The starting design is a 94-residue helical minibinder set against the I-type lysozyme domain of lysozyme 3 from the oyster Crassostrea virginica.

Target: TGIVSQQCLQCICNVESGCKAIGCHFDVNSDSCGYFQIKEGYWHDCGSPGSSWRSCANDLACASKCVQAYMSRYIGFSGCSHSCESYARIHNGGPAGCKHTNTLGYWSHVHAQGCS

Starting design: GVREGETLDELFFRLWDQAEKMIRRKVKEKASDLSKKKKDKLYDYAYDFAVNNISLLRHKYRDDLEKFYEVVKEFIEEKLRKQFEKFLEEVRAQ

Binder helix 1 lays Phe12, Phe13 and Trp16 on a patch that includes target Tyr74, Phe77, Pro95 and Ala96. Helix 2 runs from target Asn102 past Lys39 and Gly41 to His44, while helix 3 touches target Asn29.

All structures and binding changes here are computed predictions, not measurements. Each variant is built on and compared with the parent sequence, the best design so far, and only an improvement is carried forward. Residues belong to the binder unless assigned to the target.

## Variant 1

Do tyrosine in place of Asp44 and lysine in place of Phe49 improve binding?

Prediction: No, modelled binding is on a par. On helix 2, Tyr44 gives up the hydrogen bond to target Asn102 for glancing contacts. Lys49 rests against target Asn29 as phenylalanine does, so that contact appears not to need a ring.

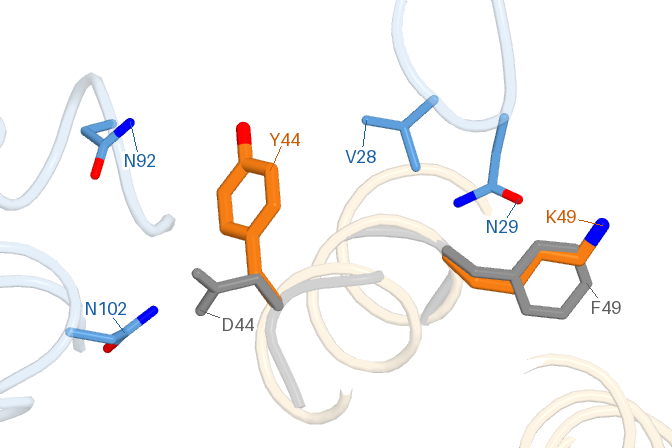
Tyr44 and Lys49 (orange) replace Asp44 and Phe49 (gray) near target Val28, Asn29, Asn92 and Asn102 (blue). The close-ups each come from a single predicted structure, whose polar contacts are dashed; the text follows the consensus of the predictions, so the two can differ.

## Variant 2

Do glutamate in place of Arg24, leucine in place of Tyr43 and lysine in place of Asp44 compromise binding?

Prediction: They don't; they greatly strengthen predicted binding, and all enter the parent sequence. Lys44 hydrogen-bonds to the backbone of target Asn92, replacing aspartate's bond to target Asn102. Leu43 only grazes that Asn102, where tyrosine packs, and Glu24 newly brushes target His100. Lysine's long donor side chain suits a backbone carbonyl, but no single substitution can be credited.

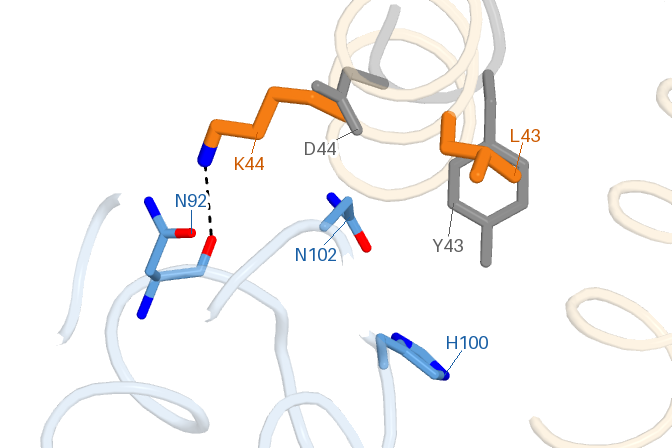
Lys44 and Leu43 replace Asp44 and Tyr43 near target Asn92, His100 and Asn102.

## Variant 3

With tyrosine in place of Trp16 and isoleucine in place of Phe87, does binding go down?

Prediction: No, it is expected to rise slightly, and both are kept. Tyr16 preserves the ring contact with target Pro95, while Ile87 leaves target Val28 and skims Asn29. The Tyr45 backbone gains a hydrogen bond to that asparagine, so the benefit may be indirect.

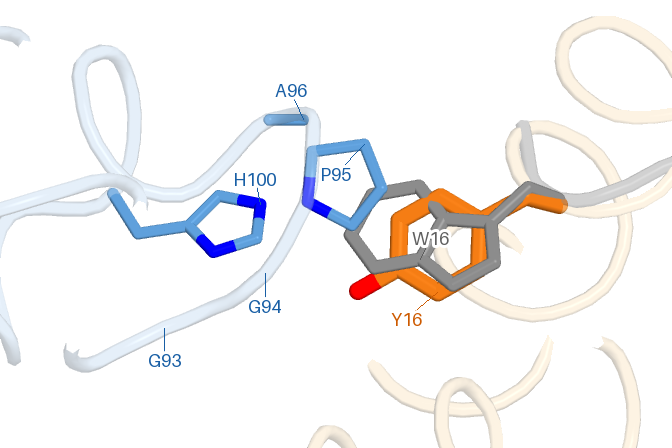
Tyr16 replaces Trp16 near target Gly93, Pro95 and Ala96.

## Variant 4

Do phenylalanine in place of Ser55 and lysine in place of Arg58 improve binding?

Prediction: No, computed binding probably declines. Phe55 reaches target Tyr42, Tyr70, Tyr74 and Pro95 but sacrifices serine's hydrogen bond to target Asp45. Lys58 retains the salt bridge to that aspartate, making position 55 the likelier cause, though this pair cannot establish it.

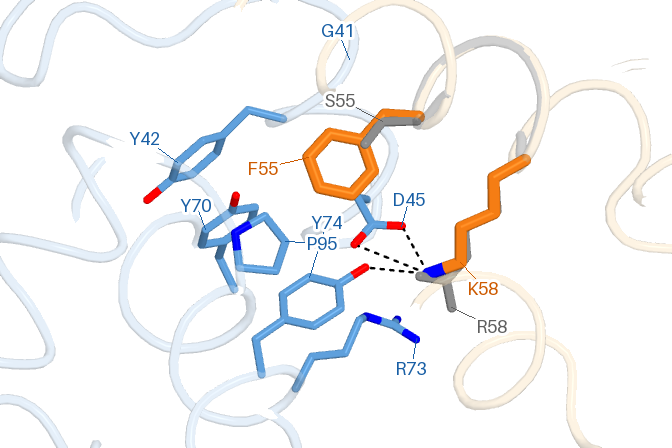
Phe55 and Lys58 replace Ser55 and Arg58 near target Asp45, Arg73 and Tyr74.

## Variant 5

Does tyrosine in place of Glu20 compromise binding?

Prediction: No, binding is intact in the model. This helix 1 position still lies against target His100 but loses its hydrogen bond there. New contacts from Tyr16 to target Gly93 and Ala96 may compensate.

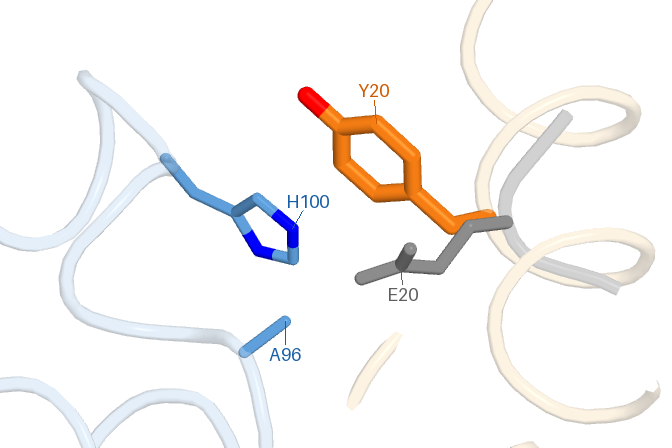
Tyr20 replaces Glu20 near target Ala96 and His100.

## Variant 6

With asparagine in place of Asp40, does binding fall?

Prediction: No, it is expected to stay level. Acid and amide are similar in shape and both sit against target Asn102, suggesting that the charge matters little.

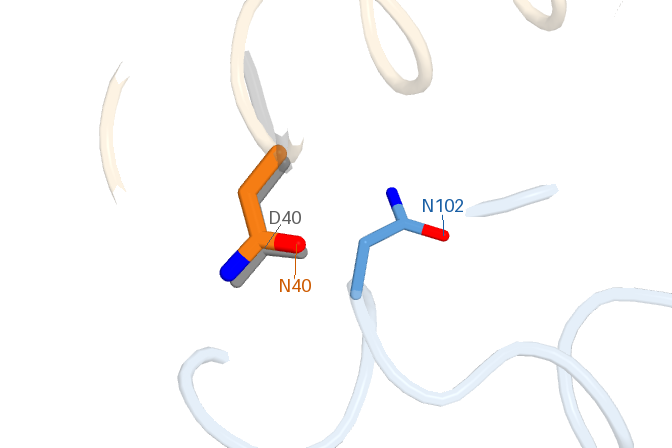
Asn40 replaces Asp40 beside target Asn102.

## Variant 7

Does aspartate in place of Glu20 improve binding?

Prediction: No, predicted binding is comparable. The shorter acid still hydrogen-bonds to target His100, so glutamate's extra reach seems unnecessary.

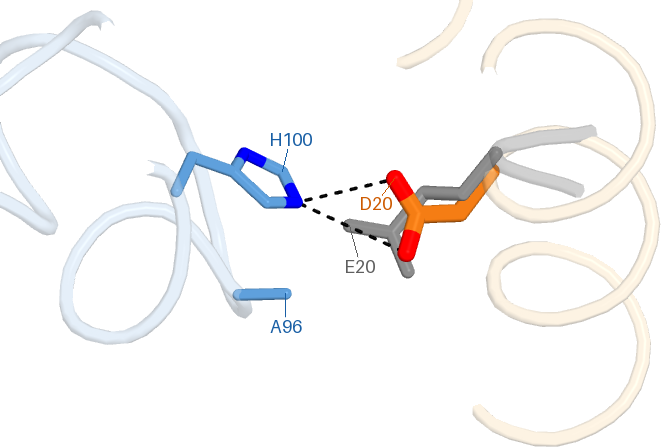
Asp20 replaces Glu20 near target Ala96 and His100.

## Variant 8

Do asparagine in place of Lys44 and lysine in place of Arg58 compromise binding?

Prediction: No, modelled binding holds. Lys58 keeps arginine's salt bridge to target Asp45 and hydrogen bond to target Tyr74. In the current parent sequence, Lys44 only brushes target Asn92 and Asn102, and asparagine does likewise.

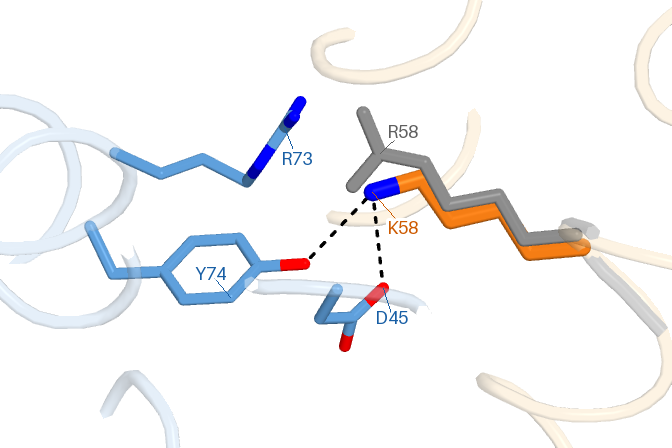
Lys58 replaces Arg58 near target Asp45, Arg73 and Tyr74.

## Variant 9

With glutamate in place of Lys28, leucine in place of Phe49 and glutamate in place of Gln83, does binding drop?

Prediction: No, computed binding stays level. Position 28 has no lasting target contact either way. Leu49 maintains the packing against target Asn29, while Glu83 loses glutamine's hydrogen bond to it, apparently at little net cost.

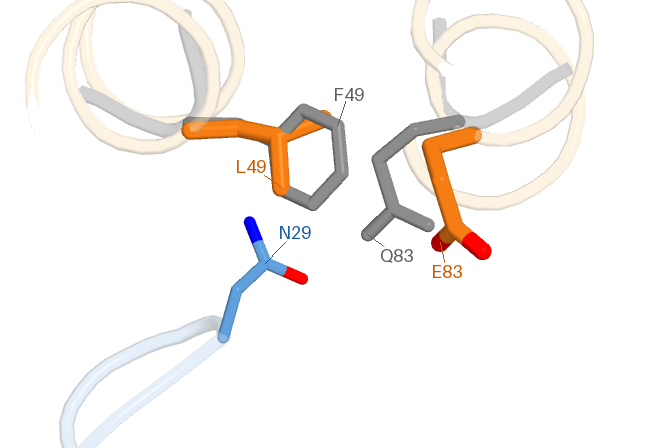
Leu49 and Glu83 replace Phe49 and Gln83 around target Asn29.

## Variant 10

Does histidine in place of Glu90 improve binding?

Prediction: Yes, predicted binding improves slightly, and His90 is kept. Glutamate makes no stable contact from this helix 3 position, whereas histidine leans on target Val28. A largely neutral ring plausibly suits valine better than a carboxylate does.

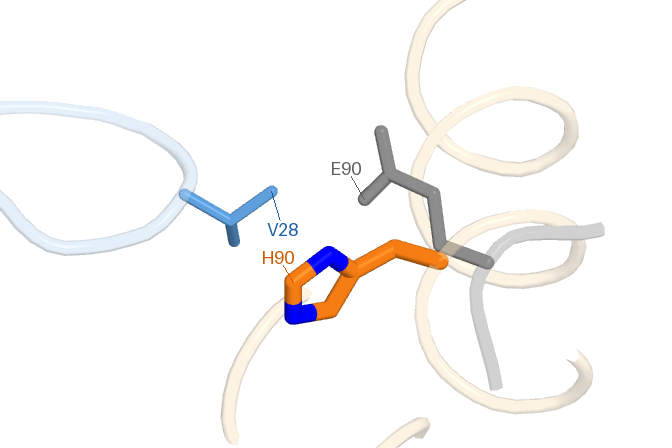
His90 replaces Glu90 beside target Val28.

## Variant 11

Do lysine in place of Phe12 and leucine in place of Asp40 compromise binding?

Prediction: No, binding is expected to remain intact. Lys12 still lies against target Tyr74, adding a hydrogen bond to it and a salt bridge to target Asp45. Arg58 loses those same bonds, so the changes may cancel. Leu40 preserves the contact with target Asn102.

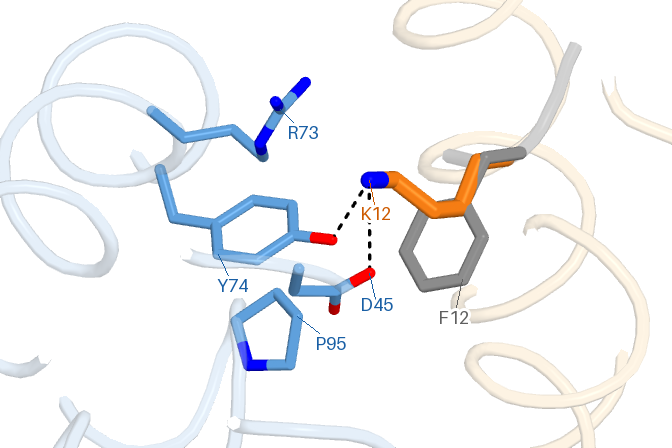
Lys12 replaces Phe12 near target Asp45, Arg73 and Tyr74.

## Variant 12

With isoleucine in place of Asp9, leucine in place of Tyr16 and tryptophan in place of Asn52, does binding go down?

Prediction: Yes, modelled binding falls sharply. Ile9 trades the salt bridge with target Arg73 for packing against target Tyr74 and Phe77, while Leu16 stays on target Pro95. Trp52 loses the hydrogen bond to the target's Gly41 backbone and lies across target Glu40, Gly41 and His44. Ser55 and Leu56 lose their packing there, suggesting crowding, although the substitutions' effects cannot be separated.

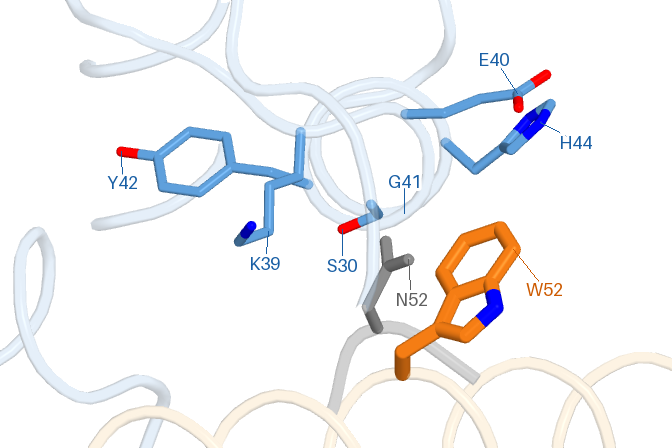
Trp52 replaces Asn52 near target Lys39, Glu40, Gly41 and His44.

## Variant 13

Does phenylalanine in place of Ser55, on its own, improve binding?

Prediction: No, computed binding declines. The ring again reaches the target's tyrosines and Pro95, but presses against target Asp45 where serine offers a hydrogen bond. Covering a carboxylate while removing its partner likely costs more than the added packing returns.

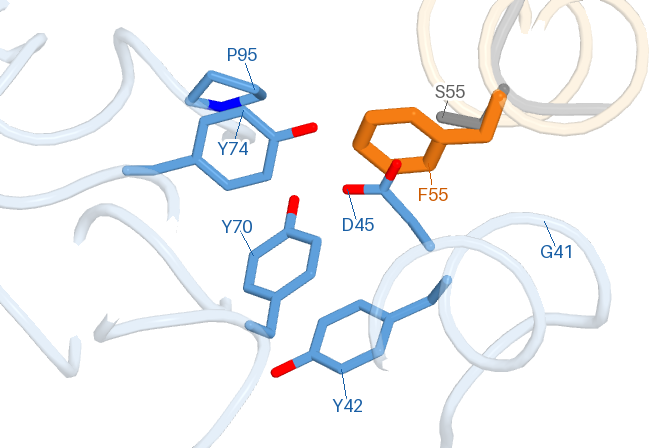
Phe55 replaces Ser55 among target Tyr42, Asp45, Tyr70, Tyr74 and Pro95.

## Variant 14

Does leucine in place of Glu24 compromise binding?

Prediction: No, predicted binding is preserved. Glutamate only skims target His100 and leucine makes no lasting contact, consistent with a peripheral position on helix 1.

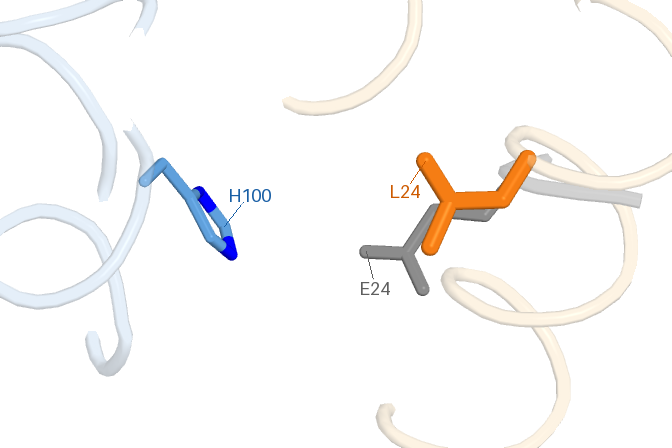
Leu24 replaces Glu24 near target His100.

## Variant 15

With aspartate in place of each of Glu20, Lys44 and Asn52, does binding fall?

Prediction: No, it stays level in the model. Asp20 keeps the hydrogen bond to target His100, and position 44 remains in loose contact despite its reversed charge. Asp52, close to asparagine in size, retains both the packing against target Lys39 and the bond to the target's Gly41 backbone.

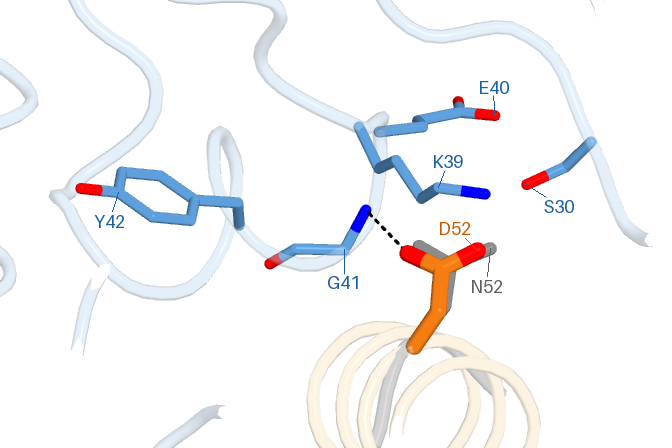
Asp52 replaces Asn52 near target Lys39 and Gly41.

## Variant 16

Do serine in place of Tyr47 and leucine in place of Gln83 improve binding?

Prediction: No, binding is expected to decline. The short Ser47 loses tyrosine's packing against target His100, and Leu83 cannot make glutamine's hydrogen bond to target Asn29. Variant 9 tolerates losing that bond, which points tentatively to the missing ring.

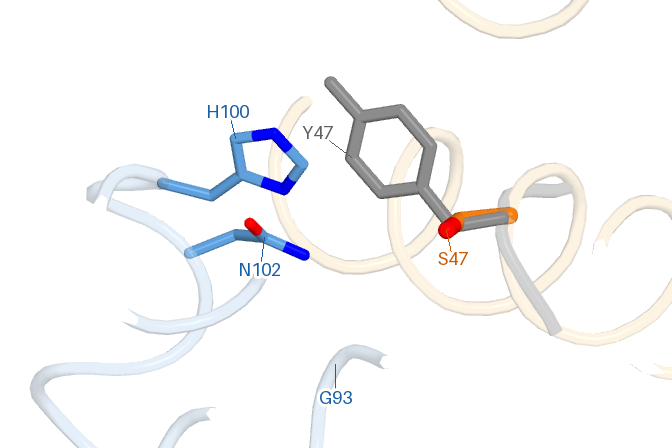
Ser47 replaces Tyr47 near target Gly93, His100 and Asn102.

## Variant 17

Does asparagine in place of Tyr45 compromise binding?

Prediction: No, computed binding is intact. Asn45 lets go of target Asp27 but still meets target Val28. The hydrogen bond to target Asn29 survives, presumably because it comes from the binder's backbone.

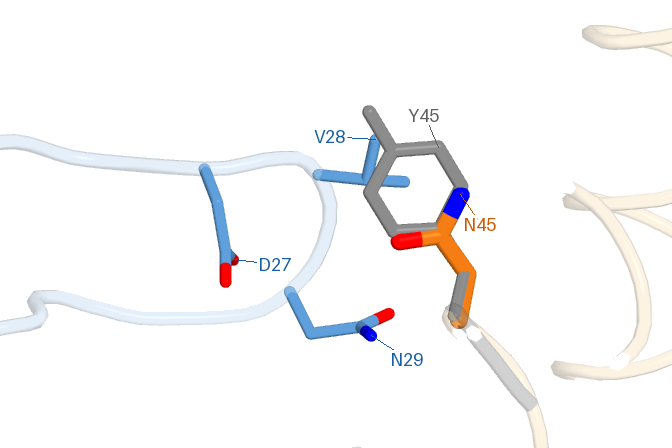
Asn45 replaces Tyr45 near target Asp27, Val28 and Asn29.

## Variant 18

With methionine in place of Asp17, does binding drop?

Prediction: No, predicted binding goes up instead, and Met17 is kept. Aspartate has no steady partner on the target, whereas methionine reaches from helix 1 to target Ala96, and Phe13 regains target Pro95. The flexible nonpolar side chain probably extends the hydrophobic interface.

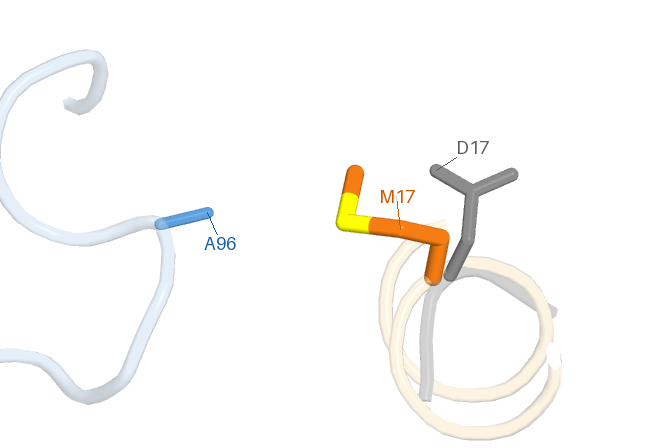
Met17 replaces Asp17 beside target Ala96.

## Variant 19

Does glutamine in place of Tyr45 improve binding?

Prediction: No, modelled binding is on a par. Gln45 keeps the contact with target Val28, and its backbone still bonds to target Asn29, again suggesting that the ring is dispensable.

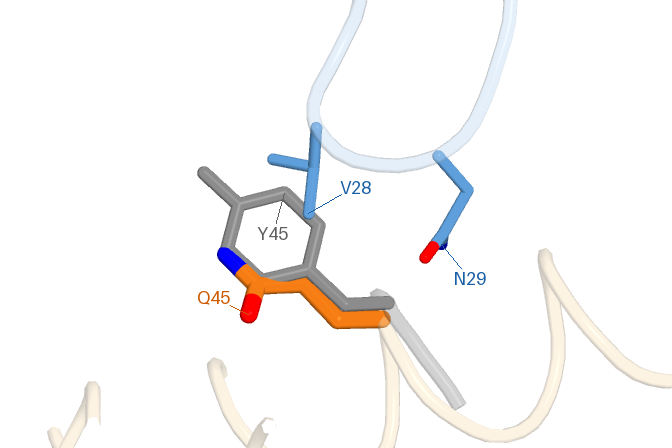
Gln45 replaces Tyr45 near target Val28 and Asn29.

## What the predictions favor

The best design carries Tyr16, Met17, Glu24, Leu43, Lys44, Ile87 and His90. It is predicted to bind far better than the start, with a confidently modelled interface.

Final design: GVREGETLDELFFRLYMQAEKMIERKVKEKASDLSKKKKDKLLKYAYDFAVNNISLLRHKYRDDLEKFYEVVKEFIEEKLRKQFEKILEHVRAQ

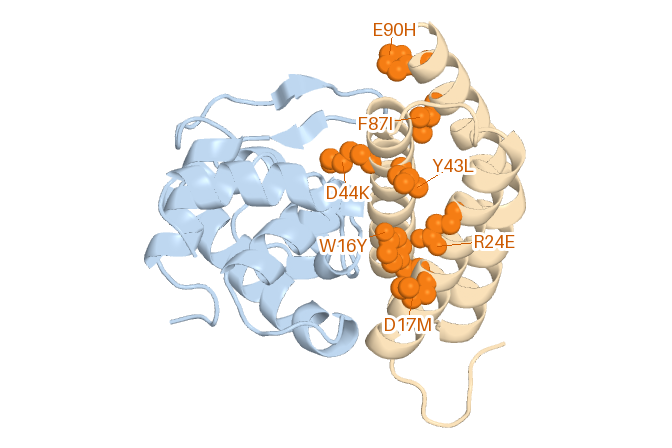
The final complex shows the target in pale blue, the binder in pale orange and the side chains that differ from the start as orange spheres.

On helix 1, the predictions favor nonpolar cover for target Phe77, Pro95 and Ala96, supplied by Phe13, Tyr16 and Met17, with Asp9 pairing with target Arg73 alongside. On helix 3, His90 against target Val28 helps slightly. Glu24, Leu43 and Lys44 bring a large gain as a group, yet positions 24 and 44 later accept other residues, so the contacts leave that gain unexplained.

On helix 2, the predictions favor small hydrogen-bonding side chains facing target Gly41 and Asp45: asparagine or aspartate at 52, and serine at 55. A ring at 47 against target His100 appears worth keeping, and either arginine or lysine serves at 58. Positions 20, 40, 45 and 49 tolerate the alternatives tried.

The clearest substitution to avoid is phenylalanine at 55. Bulk at 52, loss of the acid at 9 and shortening at 47 are also suspect, though each is tested only in combination. Overall, the predictions favor adding nonpolar contact where the target is nonpolar, while preserving the compact polar contacts along helix 2.